Engineer: The binder covers a stretch of beta sheet and adjoining loops on a DUF6265 domain-containing protein from Alphaproteobacteria, where phenylalanines lie among polar and charged residues.

The target is: MRVTLAALALATTLTAPALAGDLDFMTGHWTSGPGPQVTEEIWTDGHGGLFLGVNRTLVDGEARAFEYLRIVWNDAGEGEYCAQPNGGPATCFRLVETGDSHAVFENAEHDFPQRIRYSRDEDTLTATISDMSGEQSFSFVWTRVTD

The starting design, a helical minibinder of 94 residues, is: MLEEFLQKFKAVMHNPDSTYQDAADLAREFAEEGSDEEKEEAKELLEENPNVSEDKAEELIEELEFVLEDAAPGGELFFQLAHYFAKIGEKLSQ

Predicted complex (target, then binder):
């Protein structure tokens, strides 16, 4: 009986080091201000495949609300954006697209939003929330805080 | 006033250039200027959507009170309020 040497063609999928790096455009401190109502988002870098973020709302200079945010990759290499308004239960969205200075996260089972798109142009970060068709939408527009 | 408000809300949500502040400003305007009867009518219109229970509709109308207090309506309830008001506006445009 001959033992046939089968060449196993391992289809290696490129895993997320490029995918995590594709989100580096989000890193920073972002503000809608100045104004009587200011929203802010703050994002760490993605060391270890984990971005940590926070959203903060100020009204007349006083803190009124926050959200914990994170982007993490699961064991299957899938990116996931999760938000915890006021530290409560998480609502999570799957990373479905990355490109030059943009990323799209989706959850078709959520009422609204079902899609979150982050895009950056120089020192402007925009987060657009929408339904899956994009027919209903609005955006948060932030400027990078510089030191 | 209610029908005009709902048509404006649809217009904001369907405009790809609209911002969160555009939607929040409209919600604040209705919260300040709408009568209790108009808010109850809005609740009833929300309940016509099969995805909106009576309890959910009550939650959404209560969000208007938080908008008046300048609470941070960047959360899930405000997003749902904006979505469902825009859907009522779509229906009224037919």
């Amino acid at each position: 009986m001959r033992v046939t040497l089968a060449a196993l063609a391992l289809a290696t999928t490129l895993t997320a080091p490029a995918l995590a790096g594709d989100l580096d455009f989000m890193t920073g401190h972002w503000t809608s201000g100045p104004g009587p109502q200011v929203t802010e988002e703050i994002w760490t870098d993605g060391h270890g495949g984990l971005f940590l973020g926070v959203n903060r709302t100020l009204v007349d200079g006083e803190a009124r609300a926050f959200e914990y945010l994170r982007i993490v990759w699961n064991d299957a290499g899938e990116g996931e954006y999760c938000a915890q308004p006021n530290g409560g239960p998480a609502t999570c969205f799957r990373l479905v697209e990355t490109g030059d200075s943009h990323a799209v996260f989706e959850n078709a089972e959520h009422d609204f939003p079902q899609r979150i798109r982050y895009s950056r142009d120089e020192d402007t970060l925009t987060a657009t929330i929408s339904d899956m068709s994009g027919e209903q939408s609005f955006s948060f527009v932030w400027t990078r805080v510089t030191d | 006033m209610l029908e005009e408000f709902l048509q404006k809300f649809k217009a904001v949500m369907h405009n790809p250039d609209s911002t969160y502040q555009d939607a929040a400003d409209l919600a604040r305007e209705f919260a300040e200027e709408g009568s209790d009867e108009e808010k109850e009518e809005a609740k009833e219109l929300l309940e016509e959507n099969p995805n909106v229970s009576e309890d959910k509709a009550e939650e959404l109308i209560e969000e208007l009170e938080f908008v008046l207090e300048d609470a941070a309506p960047g959360g899930e309830l405000f997003f749902q309020l904006a979505h469902y008001f825009a859907k009522i506006g779509e229906k009224l445009s037919q």

How are its variants judged?

Analyst: Each is compared with the incumbent, the best design so far. All structures and outcomes are computed, and none is measured. Mutations are always in the binder.

Engineer: Take H14Q with A72D. H14, in helix 1, grazes the target's E135 and Q136, and A72, in a loop, grazes its T57. Stronger binder, weaker binder, or no change?

Analyst: Weaker, by prediction. Q14 stays near the target's E135, while D72 brushes R64 and A65. Binder residues A23, F79 and H83 each lose some packing, so the fit may shift, though neither mutation can be singled out.

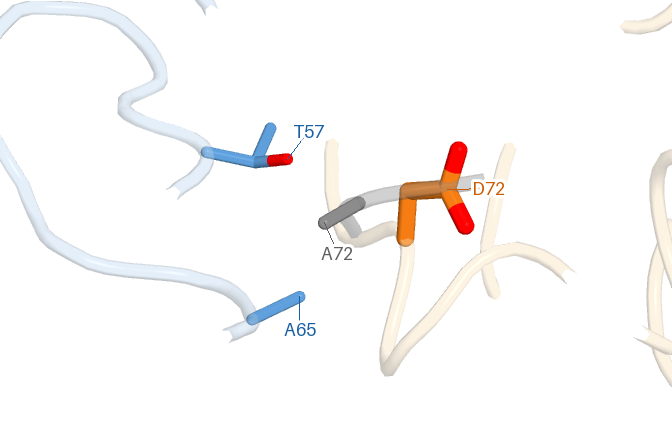
A72D beside target T57 and A65, with the old side chain gray, the new one orange and target residues blue. Each close-up shows one of several predicted models, with close polar atoms joined by dashes; the text goes by what most predictions agree on, which may be fewer bonds.

Engineer: Consider E76D, in helix 5, where the glutamate rests against the target's H110. Does it raise, lower, or preserve binding?

Analyst: It roughly preserves predicted binding, so the incumbent stays. The shorter aspartate hydrogen-bonds to H110, apparently an even trade for the packing.

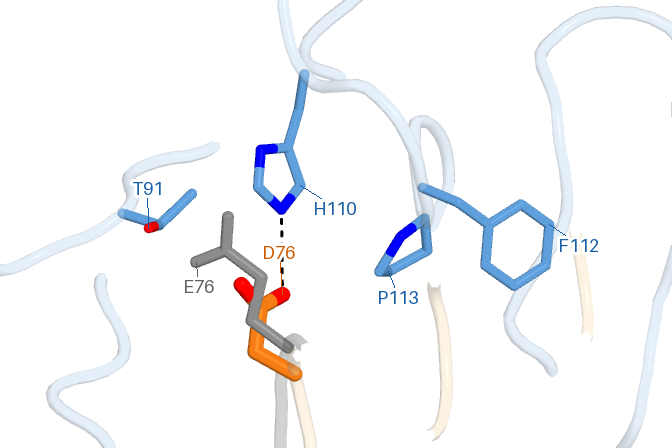
E76D with target T91, H110, F112 and P113.

Engineer: Is S18W with E76H harmful or helpful? E76 meets H110 as before. S18, in a loop, hydrogen-bonds to the backbone of target S137 and pairs backbone to backbone with S139.

Analyst: Very harmful, the predictions suggest. No reliable bound arrangement emerges, so the new contacts are unknown. Tryptophan may be too bulky where serine tucks against the target's strand, but E76H could contribute.

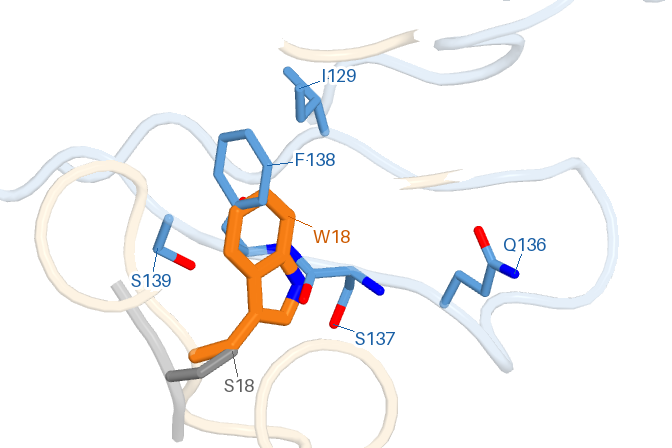
S18W, with the variant laid onto the earlier design's pose, near target S137, F138 and S139.

Engineer: Is A23L with K87G bad news for binding? A23, in helix 2, sits against target F138, and K87, in helix 5, just reaches Q136.

Analyst: Yes, predicted binding suffers. Both positions keep their partners, and binder K56 gains a salt bridge to target D111, but binder S18 and E90 lose hydrogen bonds to S137 and Q136. Leucine may crowd the interface, or glycine may loosen its helix.

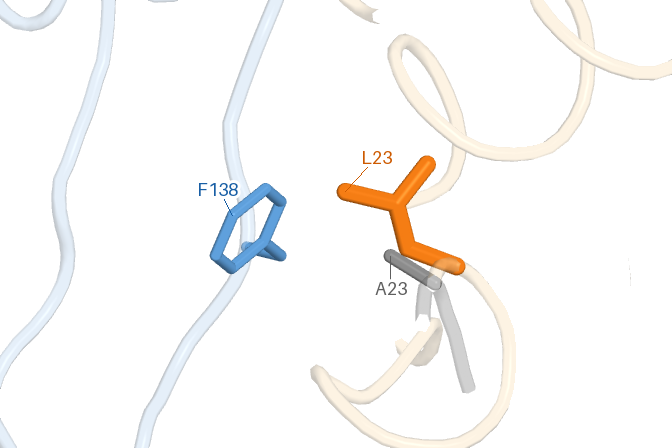
A23L beside target F138.

Engineer: Both F79D and A86L are in helix 5. F79 nestles among target F112, P113, I129, F138 and F140, while A86 skims Q136. Is the pair stronger, weaker, or unchanged?

Analyst: Far weaker as modelled, with no trustworthy placement on the target. Burying a charge among those hydrophobic side chains is a likely cause, although A86L is not cleared.

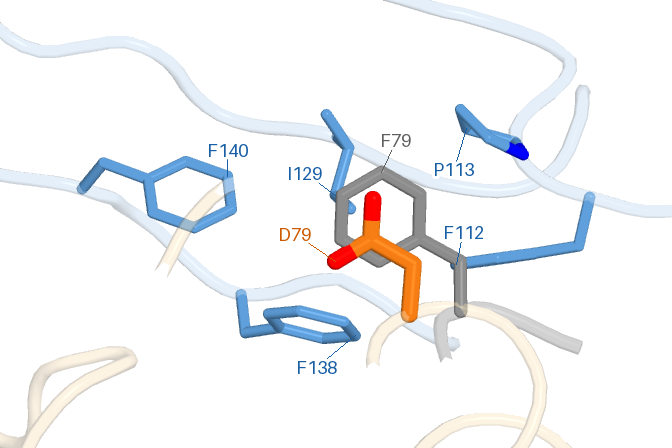
F79D among target F112, P113, I129, F138 and F140.

Engineer: Consider F79N at that same cluster, with H83F. H83, a turn along helix 5, contacts target F112 and Q136 and hydrogen-bonds to the latter. Does binding rise, fall, or hold?

Analyst: It is predicted to hold, and neither mutation is kept. N79 still reaches F112, I129 and F138. F83 keeps the packing without the hydrogen bonds, and binder H14 settles against Q136. Either both changes are tolerated or one offsets the other.

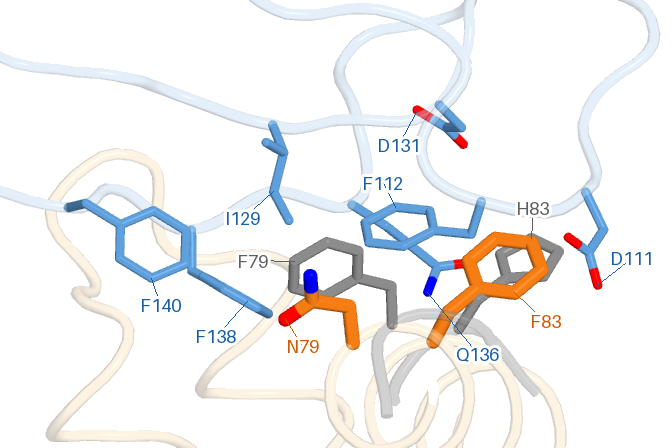
F79N and H83F with target F112, I129, Q136 and F138.

Engineer: Is M13N with K87N harmful or helpful? M13, in helix 1, lies against target F112 and F138 and shares a backbone hydrogen bond with S137. K87 only grazes Q136.

Analyst: Severely harmful, by prediction, and the binder finds no convincing position. A short polar amide is probably a poor substitute for methionine against two aromatic rings, though K87N may share the blame.

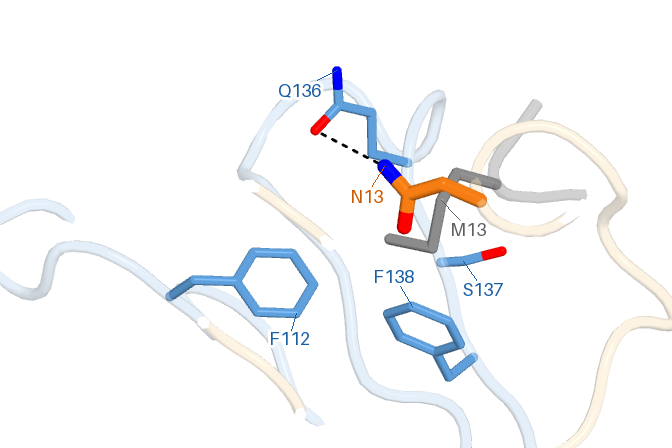
M13N with target F112, Q136, S137 and F138.

Engineer: Frankly, is M13A with F79I bad news? Both original side chains touch the target's F112 and F138.

Analyst: Yes, computed binding drops. A13 keeps its backbone bond and touches Q136 and F138, but misses F112. I79 reaches only F112 and I129, and binder S18 loses both its bonds to the strand. Two smaller side chains may leave the patch underfilled.

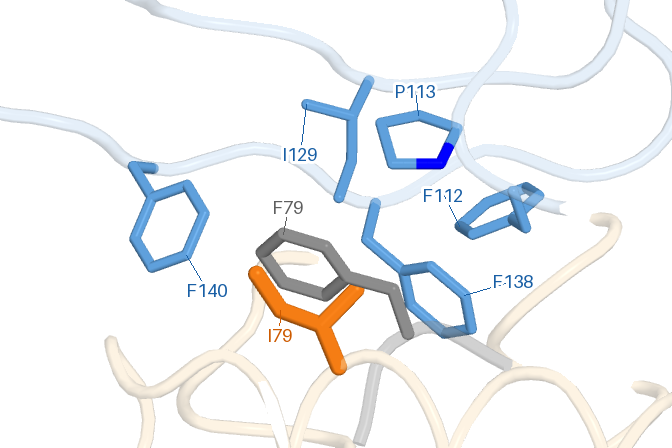
F79I among target F112, P113, I129, F138 and F140.

Engineer: At those same two positions on the hydrophobic patch, sort M13L with F79Y: stronger, weaker, or no change?

Analyst: A weaker binder is predicted. L13 also touches Q136 and F138 and misses F112. Y79 keeps the old partners except P113. Binder Q80 gains a hydrogen bond to the F112 backbone, while A23 leaves F138. Leucine may lack methionine's reach, or tyrosine's hydroxyl may fit poorly.

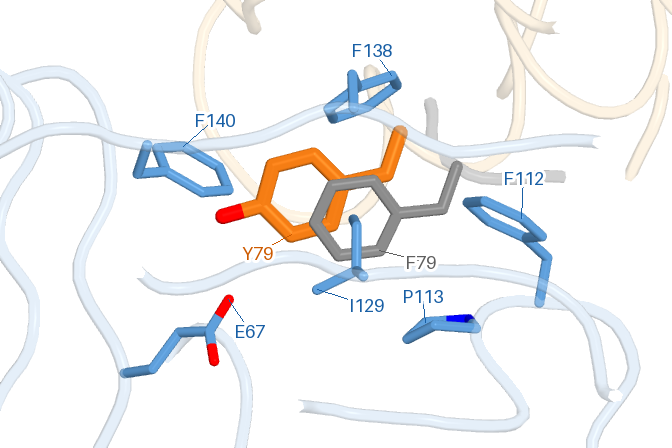
F79Y with target E67, F112, I129, F138 and F140.

Engineer: Consider M13A alone, replacing the methionine that spans target F112 and F138. Does it raise, lower, or preserve binding?

Analyst: It lowers predicted binding. A13 again keeps the backbone bond and loses F112, and binder S18 loses its bond to S137. Fresh packing by binder V12, Q80 and A82 does not make up the difference. This isolates the methionine, whose long, flexible side chain seems suited to reaching both rings.

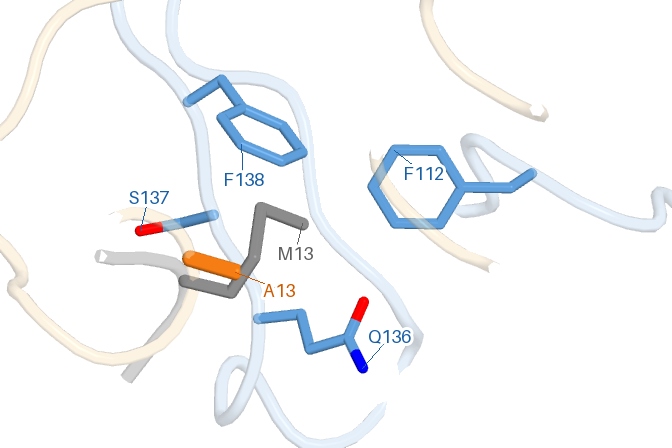
M13A with target F112, Q136, S137 and F138.

Engineer: Is F79W harmful or helpful? It replaces only the phenylalanine in the cluster around target I129.

Analyst: Very harmful, according to the model. W79 still touches F112, I129, F138 and F140, but binder S18 and Y20 each lose a hydrogen bond to the target's strand, and A23 loses F138. The larger ring probably wedges the binder away from that strand.

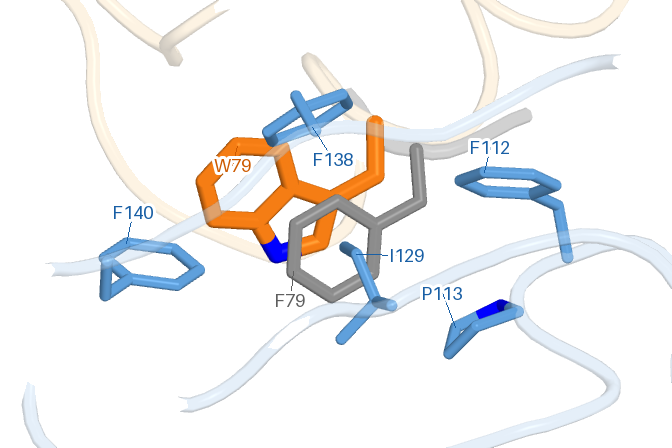
F79W among target F112, P113, I129, F138 and F140.

Engineer: Is A72Y bad news? That loop alanine makes only glancing contact with target T57.

Analyst: No, the prediction is neutral, and the starting design remains the incumbent. Y72 merely brushes target Q37, so the ring seems to find little to grip.

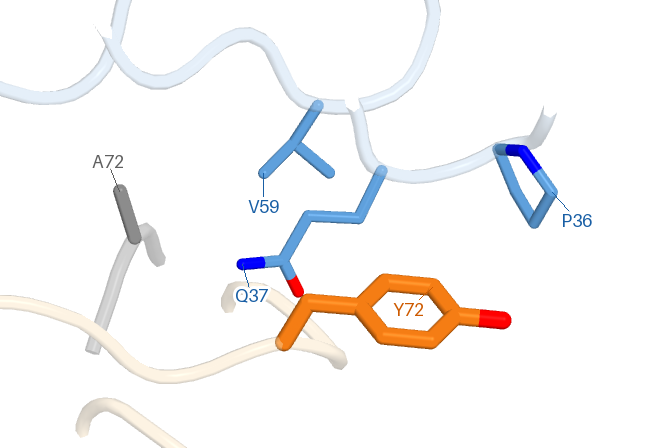
A72Y, with the old binder laid onto the new pose, near target P36, Q37 and V59.

Engineer: E76F replaces the glutamate lying against target H110. Which bin: stronger, weaker, or no change?

Analyst: Stronger, by prediction, and it becomes the incumbent. F76 contacts target P85, H110 and P113. Binder Y20, F66 and A72 gain packing with T39, R64 and V59 respectively, while F79 gives up P113. Proline and histidine rings plausibly suit an aromatic face better than a carboxylate.

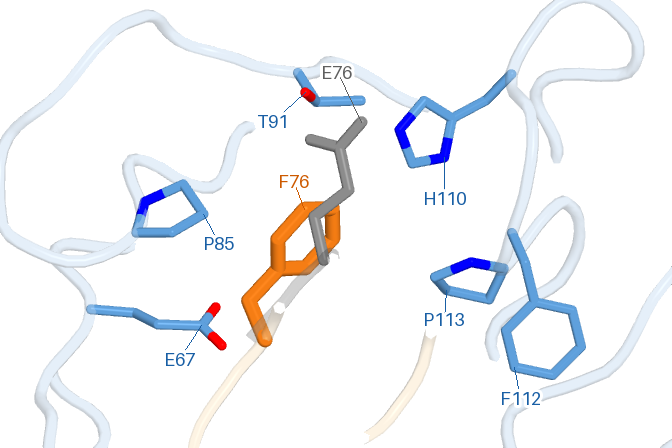
E76F with target P85, H110, F112 and P113.

Engineer: With F76 in place, consider F79N with Y84H. F79 now touches target F112, I129, F138 and F140, and Y84, also in helix 5, hydrogen-bonds to D111. Is binding raised, lowered, or preserved?

Analyst: Raised in the prediction, so both are carried forward. N79 contacts I129 and F138, while H84 keeps the bond to D111 and adds packing against it. The smaller histidine may fit that loop more closely, but the credit cannot be divided, and the contacts show no obvious advantage for asparagine.

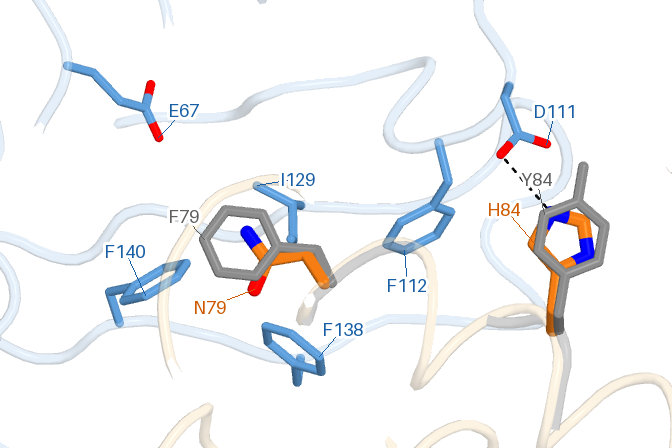
F79N and Y84H with target D111, F112, I129 and F138.

Engineer: Is L68G harmful or helpful? L68, in helix 4, has no consistent contact with the target.

Analyst: Neither, as computed, so leucine stays. G68 has no steady partner either. Binder F76 gains contacts with target T91, F93 and P113, while binder R28 loses a salt bridge to D60, and F66 and A72 lose packing. These shifts may cancel.

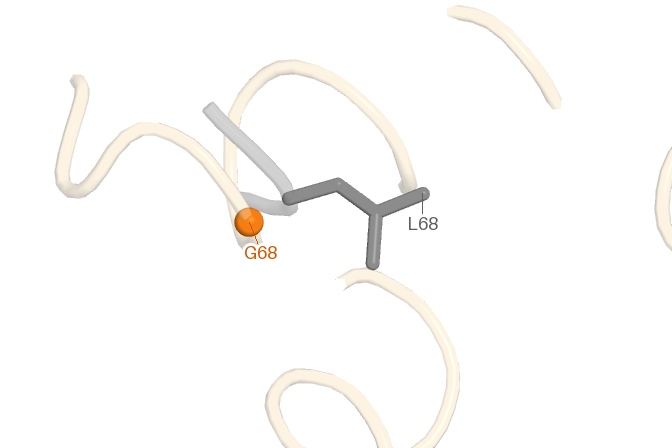
L68G, with no target residue close enough to be drawn.

Engineer: Is H83F alone bad news for this incumbent? The histidine touches target F112 and Q136 and hydrogen-bonds to Q136.

Analyst: No, expected binding is about level, and the mutation is not adopted. F83 keeps the packing, but both position 83 and binder E90 lose their bonds to Q136. New packing by binder H14 on Q136 perhaps compensates.

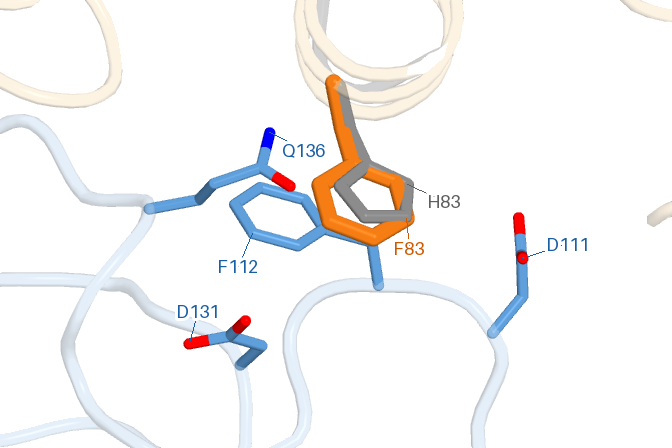
H83F with target D111, F112, D131 and Q136.

Engineer: Now pair H83F, at that same site, with F66R. F66, in helix 4, leans on target R64. Stronger, weaker, or no change?

Analyst: Predicted stronger, and both join the incumbent. R66 lies against R64 despite their like charges. F83 keeps its packing and bonds to Q136 through its backbone. Binder Q21 gains hydrogen bonds to target S32 and the Q37 backbone, and H14 and E90 change as before. Since H83F alone is neutral, F66R matters, by itself or in combination. Two nearby positive charges do not explain the gain, so it may come from a small repositioning.

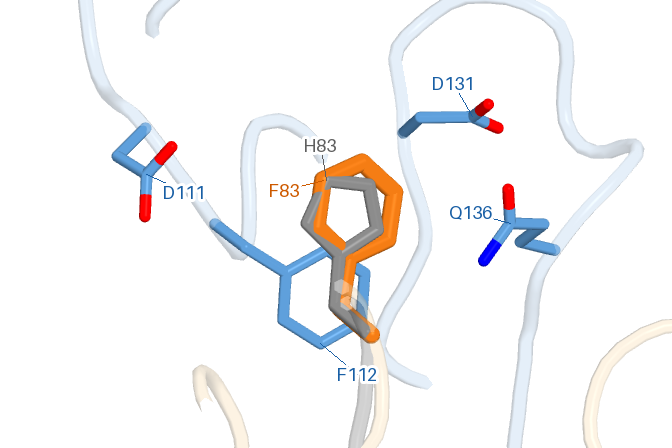
H83F in the paired variant, with target D111, F112, D131 and Q136.

Engineer: Consider Y20L. Y20, in helix 2, covers target Q37, T39, F138 and F140, and its backbone pairs with S139. Does binding rise, fall, or hold?

Analyst: Predicted binding falls sharply, so tyrosine stays. L20 keeps only F138 and F140, and the backbone pairing goes. Binder Q21 loses both hydrogen bonds, and A23 loses F138. The broad ring probably holds helix 2 across the neighbouring strands.

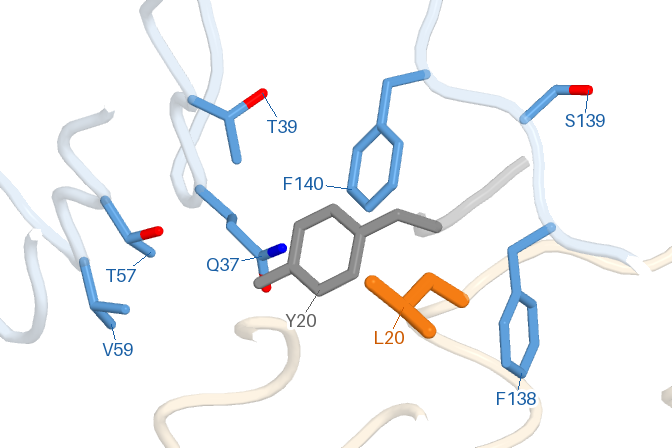
Y20L with target Q37, T39, F138, S139 and F140.

Engineer: Which design ranks best overall?

Analyst: The one carrying F66R, E76F, F79N, H83F and Y84H. It is predicted to bind far better than the start, with a confidently modelled interface.

Its sequence is: MLEEFLQKFKAVMHNPDSTYQDAADLAREFAEEGSDEEKEEAKELLEENPNVSEDKAEELIEELERVLEDAAPGGFLFNQLAFHFAKIGEKLSQ

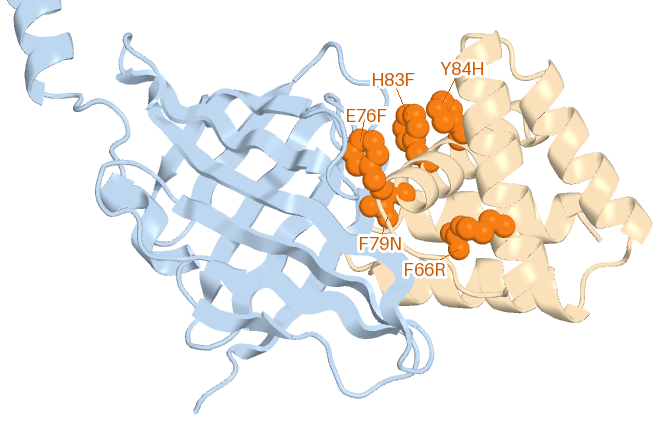
The whole final complex, with the target pale blue, the binder pale orange and side chains that differ from the start as orange spheres.

Engineer: What does this target want from a binder?

Analyst: The predictions favor backbone pairing with target S137 and S139, supplied by binder positions 13, 18 and 20, alongside packing over F112, F138 and F140. They prefer a long, flexible methionine at 13 and a broad tyrosine at 20. Small residues at 18 and 23 look safest, though that evidence comes from paired mutations.

On helix 5, they favor phenylalanine at 76 against target P85 and H110. Position 79 accepts phenylalanine or asparagine, the latter favored together with histidine at 84 bonding to target D111. Position 83 takes histidine or phenylalanine, and arginine at 66 helps alongside the latter, for unclear reasons.

They disfavor shortening 13, trading the ring at 20 for leucine, and putting tryptophan or, probably, a negative charge at 79. Keeping the hydrophobic contacts appears insufficient when the hydrogen bonds to the target's strand are lost.